Biochemist: The site on this periplasmic heavy metal sensor is mostly helical, with leucines and alanines lying among polar and charged side chains. How does a binder cover the greasy parts without stripping water from polar groups that it cannot pair?

The target sequence is: MQRICRLVLFALLAPLVAAAQHQHSPYAGQQRRSLKALSPAEIQMYHEGHGMGLAKAAELNHYPGPKHVLELAQQLELSAAQSAQTQKAYDKMHAQAVRLGKLIVANEQALDSLFAAQKITASQLRTLVTAIATWQGELRLTHLQAHLEMKEILSSAQVAKYDELRGYAKGAPPQHHQKMH

The starting minibinder, 64 residues long, is: EDLSGYTDEEIEAMYQQALRENEELLAALAKGFLQNGFSDKETKTVIKSERKRLLAQARKKYYG

Backbone model:
């Protein structure tokens, strides 16, 4: 019994060492990225013109987006004219989103490079941060404007059907566990 | 703007330092553009426009 108690005291030190390791920064490992502030997935989303949740204010308030309208074109019974108008709205939004996304990543890369050189000035910082904020605003505007255009292209019956198909209709079951991350 | 406590020589030195800082920023930005799918021609066009803007901003700050 006494020999077992001495071995138990030695084993109690191992949990304290493991607990200390869990205090590392959530950024640990990211210091080796060439662009440290953005994940590879975020960079890809910018380069490919993904929505990134920027139009949720429109999407969830009965302003459909052109991408999902195209995906649901058959179920929404889009006319040939509506399909062509929707494709044009999507192409315009997407081309601009890709361009703005590349501008944002380029400015983030410049910011990272100047910090990495250990000589960034307050003026340089203000210039790059202001540029990033401007392009982020233009990117969000680009997506939201496409949703405004879709409201003009679709009938109110098609908008109601879109909301039903997307799960936004009154009485639809909530999808709470999808928004936890 | 409130440069009243500086000599003309000090103001010119601050202005020239701002121009050097602008060129460092533009070089970093040009690299960022090329790494993110902009052509050399597109990059040169955007950098030329940004250089003009930053120069005007520096002139306004130091010389009104």
């Amino acid at each position: 019994m006494q020999r077992i108690c001495r071995l138990v005291l030695f084993a109690l030190l191992a949990p304290l060492v493991a607990a200390a390791q869990h205090q590392h920064s959530p950024y640990a490992g990211q210091q080796r990225r060439s662009l440290k502030a953005l994940s590879p997935a975020e960079i890809q989303m910018y380069h490919e013109g993904h929505g990134m949740g920027l139009a949720k204010a429109a999407e969830l308030n009965h302003y459909p987006g052109p991408k999902h309208v195209l995906e649901l074109a058959q179920q929404l019974e889009l006319s040939a004219a509506q399909s062509a108008q929707t494709q044009k709205a999507y192409d315009k939004m997407h081309a601009q989103a890709v361009r703005l996304g590349k501008l944002i990543v380029a400015n983030e890369q410049a910011l990272d490079s100047l910090f990495a050189a250990q000589k960034i000035t307050a003026s340089q910082l203000r210039t790059l941060v202001t540029a990033i904020a401007t392009w982020q605003g233009e990117l969000r505007l680009t997506h939201l404007q496409a949703h405004l255009e879709m409201k003009e292209i679709l009938s109110s019956a098609q908008v109601a059907k879109y909301d039903e198909l997307r799960g936004y209709a009154k009485g639809a079951p909530p999808q709470h566990h999808q928004k936890m991350h | 703007e409130d440069l009243s406590g500086y000599t003309d020589e000090e103001i010119e030195a601050m202005y020239q330092q701002a121009l050097r800082e602008n060129e460092e920023l533009l070089a970093a930005l040009a690299k960022g553009f090329l790494q993110n799918g902009f052509s050399d021609k597109e990059t040169k066009t955007v950098i030329k426009s940004e250089r003009k803007r930053l120069l005007a901003q520096a002139r306004k700050k130091y010389y009104g």

Structural biologist: We can compare variants round by round, each against the parent, meaning the best design so far. All the structures and binding outcomes here are computed predictions, not measurements.

Biochemist: Suppose the binder carries Gly32 to Lys. Does it become a poorer binder?

Structural biologist: Yes, a far poorer one is predicted. Gly32, in the binder's first helix, only grazes the target's Ala106 and Gln109. With lysine there is no reliable model of the complex. My inference is that a long, charged side chain is hard to accommodate where the helices come so close. The parent keeps glycine.

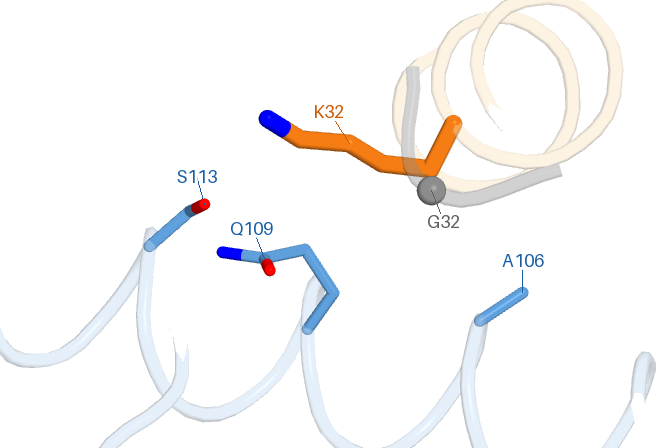
Gly32 to Lys near target Ala106, Gln109 and Ser113, with the old side chain gray, the new one orange and target residues blue. These views use one predicted model apiece and draw its polar contacts as dashes; the discussion ignores those that don't recur across predictions.

Biochemist: With Leu25 to Glu, does the binder become less sticky toward the target?

Structural biologist: Yes, much less sticky in the prediction. Leu25, also in the first helix, rests against the target's Gln124, Thr127 and Leu128. The glutamate variant cannot be placed with confidence. Burying a carboxylate there would probably cost it its water with no positive partner in return. Leucine stays.

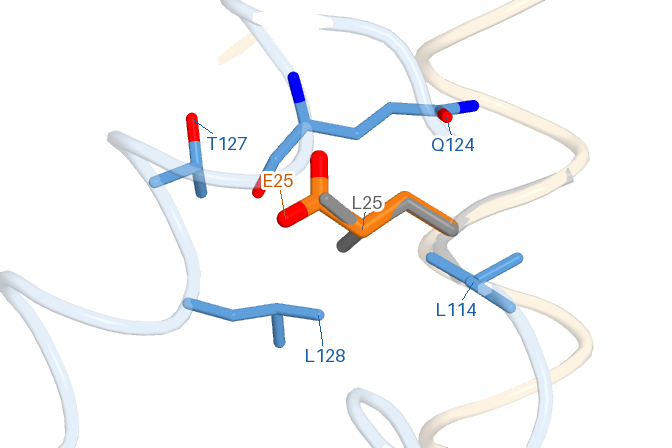
Leu25 to Glu, laid onto the parent's pose, with target Leu114, Gln124, Thr127 and Leu128.

Biochemist: What consequence does Glu21 to Leu have for binding?

Structural biologist: Predicted binding becomes weaker. Glu21, a turn earlier on that helix, lies against the target's Thr121 and makes a backbone hydrogen bond with its Gln124. The leucine variant has no dependable pose, so I can only suggest that a polar side chain suits these polar neighbours better. The mutation is dropped.

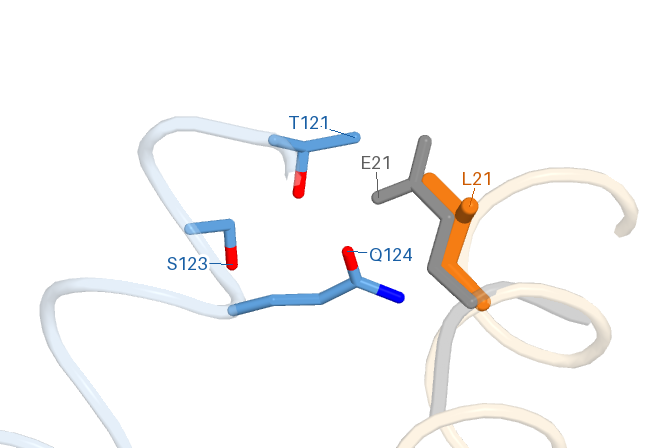
Glu21 to Leu beside target Thr121, Ser123 and Gln124.

Biochemist: Would Phe33 to Asn disrupt binding?

Structural biologist: Yes, binding is expected to suffer. Phe33 reaches from the first helix to the target's Leu103 and Ala106, both nonpolar. With asparagine, the binder's placement becomes uncertain. A short amide that needs hydrogen bonds is probably a poor cover for that hydrocarbon patch, and the parent is unchanged.

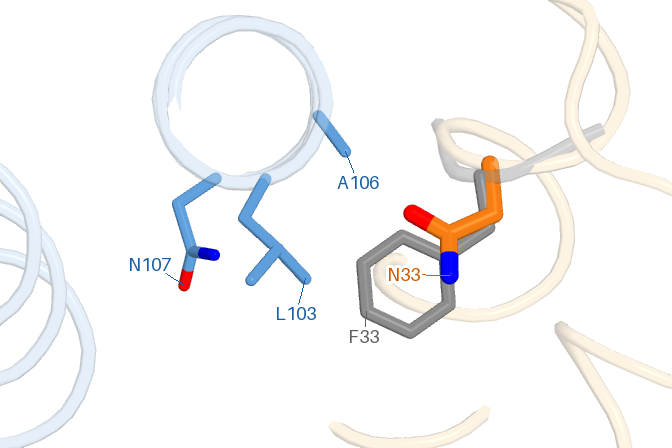
Phe33 to Asn, superimposed on the parent's pose, with target Leu103, Ala106 and Asn107.

Biochemist: Classify Ala28 to Trp as affinity-enhancing, affinity-reducing or neutral.

Structural biologist: Affinity-reducing, by prediction. The methyl group of Ala28, on the first helix, fits against the target's Ala110 and Leu114. No convincing complex emerges with tryptophan. An indole is hydrophobic too, but it is likely too bulky for a space that a methyl fills. Alanine is retained.

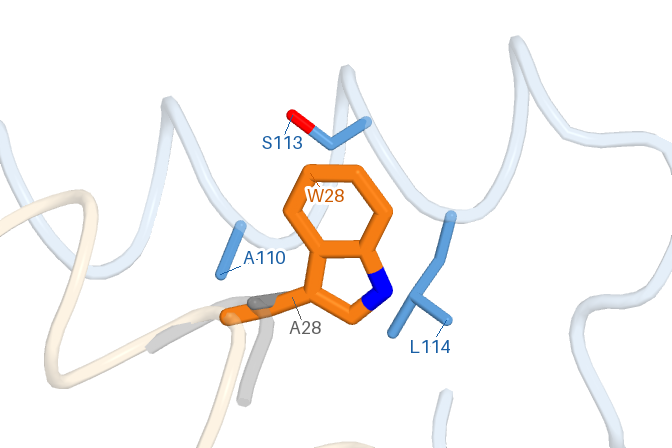
Ala28 to Trp with target Ala110, Ser113 and Leu114.

Biochemist: Suppose the mutation is Leu29 to Val. Is that a poorer binder?

Structural biologist: Yes, a poorer one as modelled. Leu29 extends from the first helix to the target's Asn107 and Ala110, whereas the valine variant has no trustworthy pose. Valine is shorter, and its branch next to the backbone is less favorable in a helix. Either property could matter. Leucine remains.

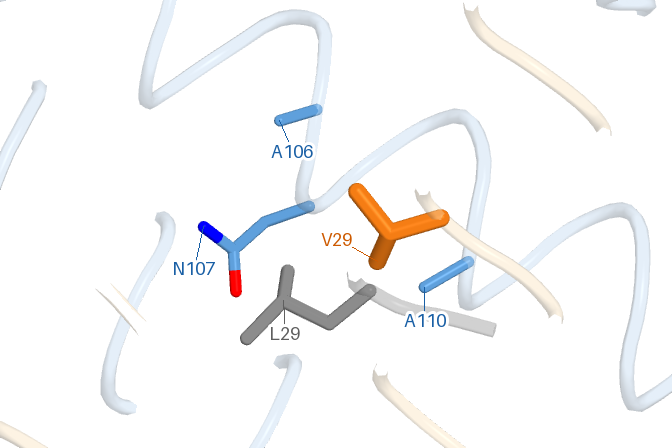
Leu29 to Val with target Ala106, Asn107 and Ala110.

Biochemist: Does Leu25 to Met make the binder less sticky?

Structural biologist: No, it is predicted to be about equally sticky. Methionine keeps the contacts with the target's Gln124, Thr127 and Leu128 and adds Leu114, while the binder's Asn36 stops packing against target His47. Taken with the glutamate result, this suggests that position 25 needs a nonpolar side chain but allows some freedom of shape. With no clear gain, the parent keeps leucine.

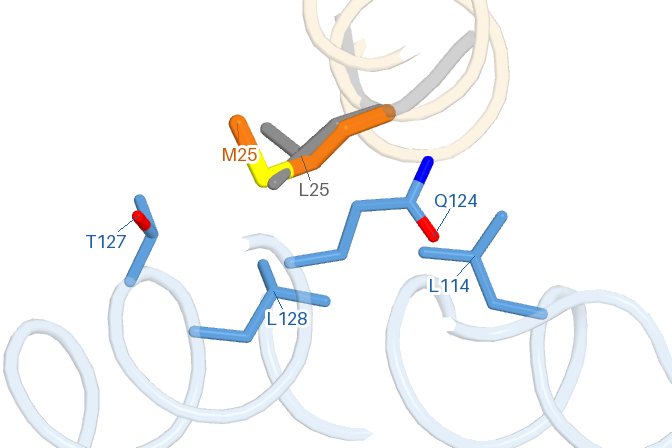
Leu25 to Met among target Leu114, Gln124, Thr127 and Leu128.

Biochemist: What does Asn36 to Thr do to binding?

Structural biologist: Computed binding weakens. Asn36, late in the first helix, hydrogen-bonds to the target's His47 and leans on both that ring and Val105. The threonine variant yields no clear bound arrangement. Threonine can form hydrogen bonds, but its hydroxyl may not reach where the amide does. Asparagine stays.

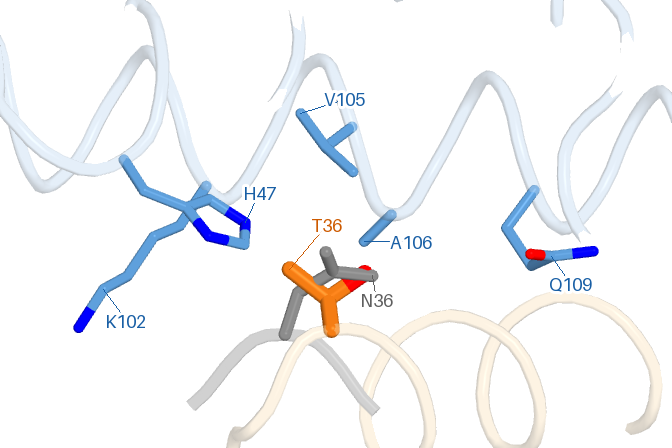
Asn36 to Thr with target His47, Lys102, Val105, Ala106 and Gln109.

Biochemist: Would Phe38 to Asp disrupt binding?

Structural biologist: Yes, the prediction is that binding is impaired. Phe38 sits in a binder loop and lies against the target's Lys102 and Leu103. Aspartate might seem a partner for lysine, but this variant cannot be positioned reliably. The ring probably covers the leucine and the lysine's hydrocarbon stem, which a small carboxylate cannot do. Phenylalanine is kept.

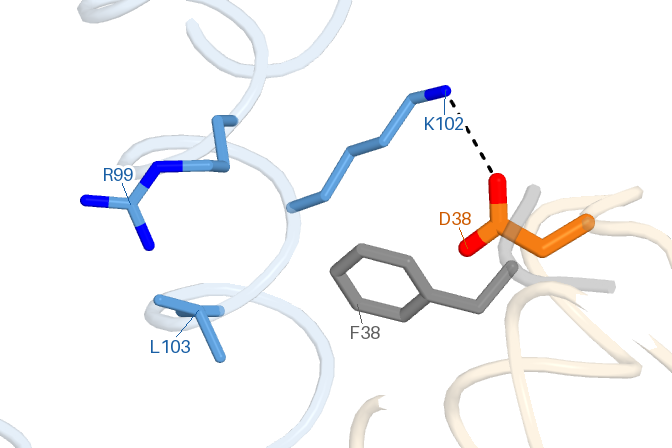
Phe38 to Asp near target Arg99, Lys102 and Leu103.

Biochemist: Is Phe33 to Met affinity-enhancing, affinity-reducing or neutral?

Structural biologist: Affinity-enhancing, and by a large predicted margin. Phenylalanine touches the target's Leu103 and Ala106, while methionine retains only Ala106 here. The binder's Leu29 also loses its contact with target Ala110, so the contacts do not explain the gain. Perhaps a flexible side chain that stays nonpolar, unlike asparagine, lets the helices settle together more comfortably. This variant becomes the parent.

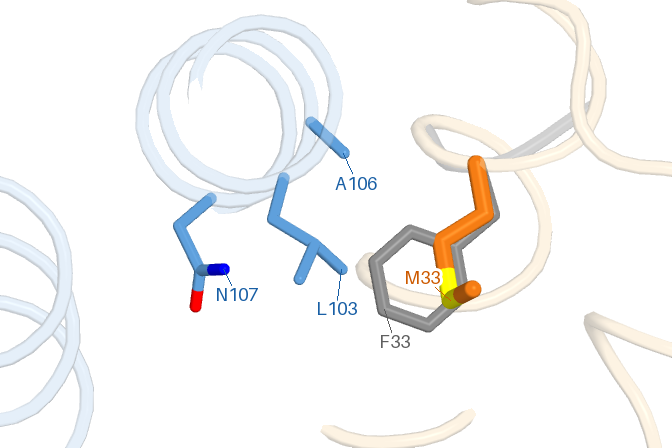
Phe33 to Met with target Leu103, Ala106 and Asn107.

Biochemist: Suppose this parent acquires Glu9 to Asp. Does it become a poorer binder?

Structural biologist: No, it is predicted to be about as good as before. Position 9 lies early in the first helix, and neither acid has a persistent contact with the target. Packing between binder Asn36 and target His47 drops out, with no evident cost. The mutation is not carried forward.

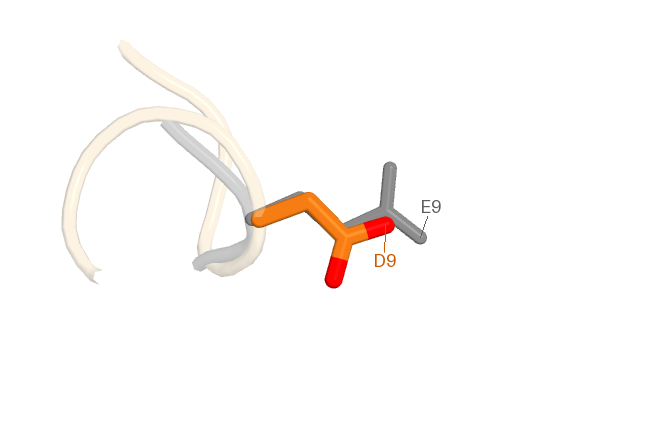
Glu9 to Asp, with no target residue near enough to be drawn.

Biochemist: With Gly32 to Ser, is the binder less sticky?

Structural biologist: No, about equally sticky as modelled. Where glycine only brushes the target's Ala106 and Gln109, serine sits against both and hydrogen-bonds to the backbone of Ala110. Nearby, the binder's Asn36 gains packing with target Ala106 and loses it with His47, and binder Met33 lets go of Ala106. These changes may offset one another. There seems to be room for a small side chain, though not for lysine. Glycine remains in the parent.

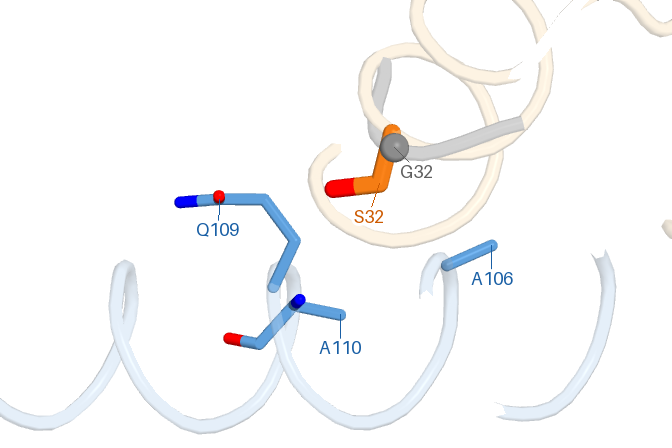
Gly32 to Ser with target Ala106, Gln109 and Ala110.

Biochemist: What consequence does Glu21 to Leu have now that the parent carries Met33?

Structural biologist: Predicted binding again becomes weaker, and this round offers a pose to inspect. Leucine preserves the packing against the target's Thr121 and Gln124 and the backbone hydrogen bond with Gln124. It loses the hydrogen bond that Glu21 makes to Thr121 in this parent, which is a plausible cause. Binder Asn36 also loses its packing against target His47, but that happens in neutral variants too. Glutamate stays.

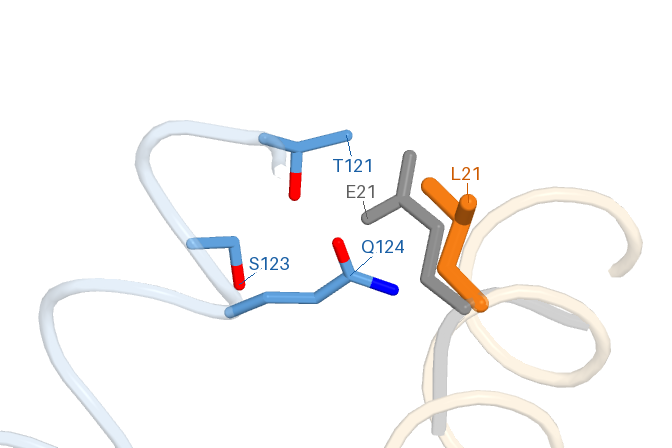
Glu21 to Leu with target Thr121, Ser123 and Gln124.

Biochemist: Would Val46 to Phe disrupt binding?

Structural biologist: No, it is predicted to enhance binding. Val46, in the binder's second helix, has no lasting contact with the target. Phenylalanine reaches the target's Leu103 and Trp135. The larger ring probably spans a gap and covers nonpolar surface that valine leaves exposed. This variant, carrying Met33 and Phe46, becomes the parent.

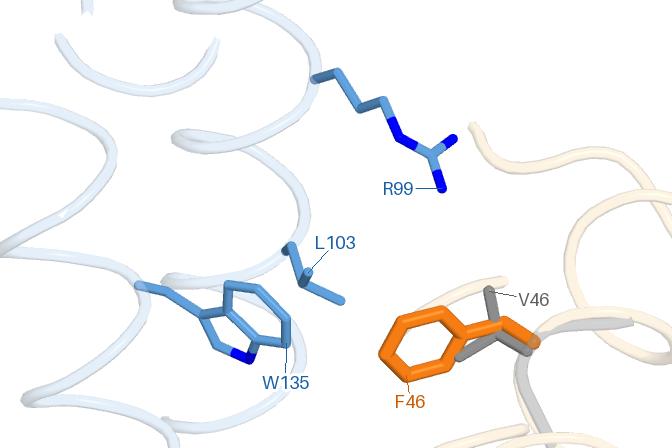
Val46 to Phe with target Arg99, Leu103 and Trp135.

Biochemist: How would you classify the effect of Asn36 to Leu on affinity?

Structural biologist: Strongly affinity-reducing in the prediction. In this parent, Asn36 hydrogen-bonds to the target's His47 and touches its Val105. With leucine, no credible pose is found. Leucine is roughly similar in shape but has no polar group, which points to the amide's hydrogen bond as the likely loss. The parent keeps asparagine.

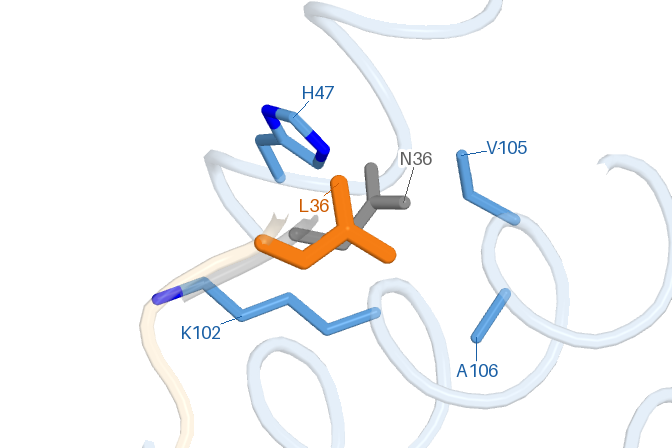
Asn36 to Leu with target His47, Lys102, Val105 and Ala106.

Biochemist: Suppose the binder has Asn36 to Met. Is it a poorer binder?

Structural biologist: Yes, a poorer one is predicted. Methionine lies against the target's His47, Lys102, Val105 and Ala106, and a salt bridge appears between binder Glu42 and target Arg99. The hydrogen bond to His47 is gone, however. Since threonine and leucine also lose ground, I infer that a well-placed amide is worth more here than broader packing. The mutation is set aside.

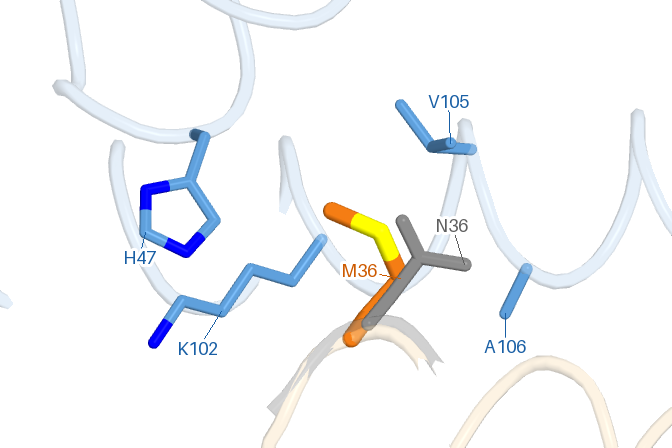
Asn36 to Met with target His47, Lys102, Val105 and Ala106.

Biochemist: Which design ranks best overall?

Structural biologist: The one combining Phe33 to Met with Val46 to Phe. It ranks far above the start, and its interface is predicted with confidence.

Its sequence is: EDLSGYTDEEIEAMYQQALRENEELLAALAKGMLQNGFSDKETKTFIKSERKRLLAQARKKYYG

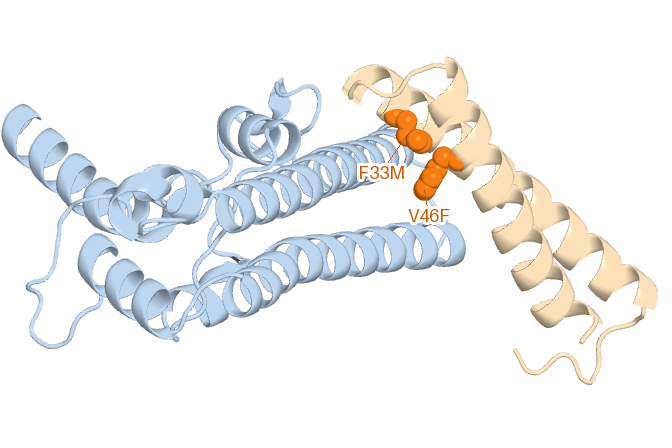
The whole final complex, with the target pale blue, the binder pale orange and the side chains that differ from the start, Met33 and Phe46, as orange spheres.

Biochemist: What does this target want from a binder?

Structural biologist: The predictions favor a helix with a closely fitted nonpolar face. In the best design, binder Leu25 meets the target's Leu114, Gln124, Thr127 and Leu128, and methionine does about as well there in the starting design. Binder Ala28 fits against target Ala110 and Leu114, and binder Leu29 against target Ala106 and Asn107. Position 32 is best kept small, as glycine or serine.

Around the target's Leu103, they favor hydrophobic cover from the binder's flexible Met33, the loop's Phe38 and the second helix's Phe46, which also reaches target Trp135. Polar residues flank the nonpolar face: binder Glu21 and Glu24 hydrogen-bond to target Thr121 and Gln124 respectively, although no mutation tests Glu24, and binder Asn36 pairs with target His47.

The predictions disfavor charged or polar replacements at binder positions 25, 33 and 38, bulk at 28 and 32, and the shorter valine at 29. They also favor keeping the hydrogen-bonding side chains at 21 and 36, even when a replacement touches as much of the target or more.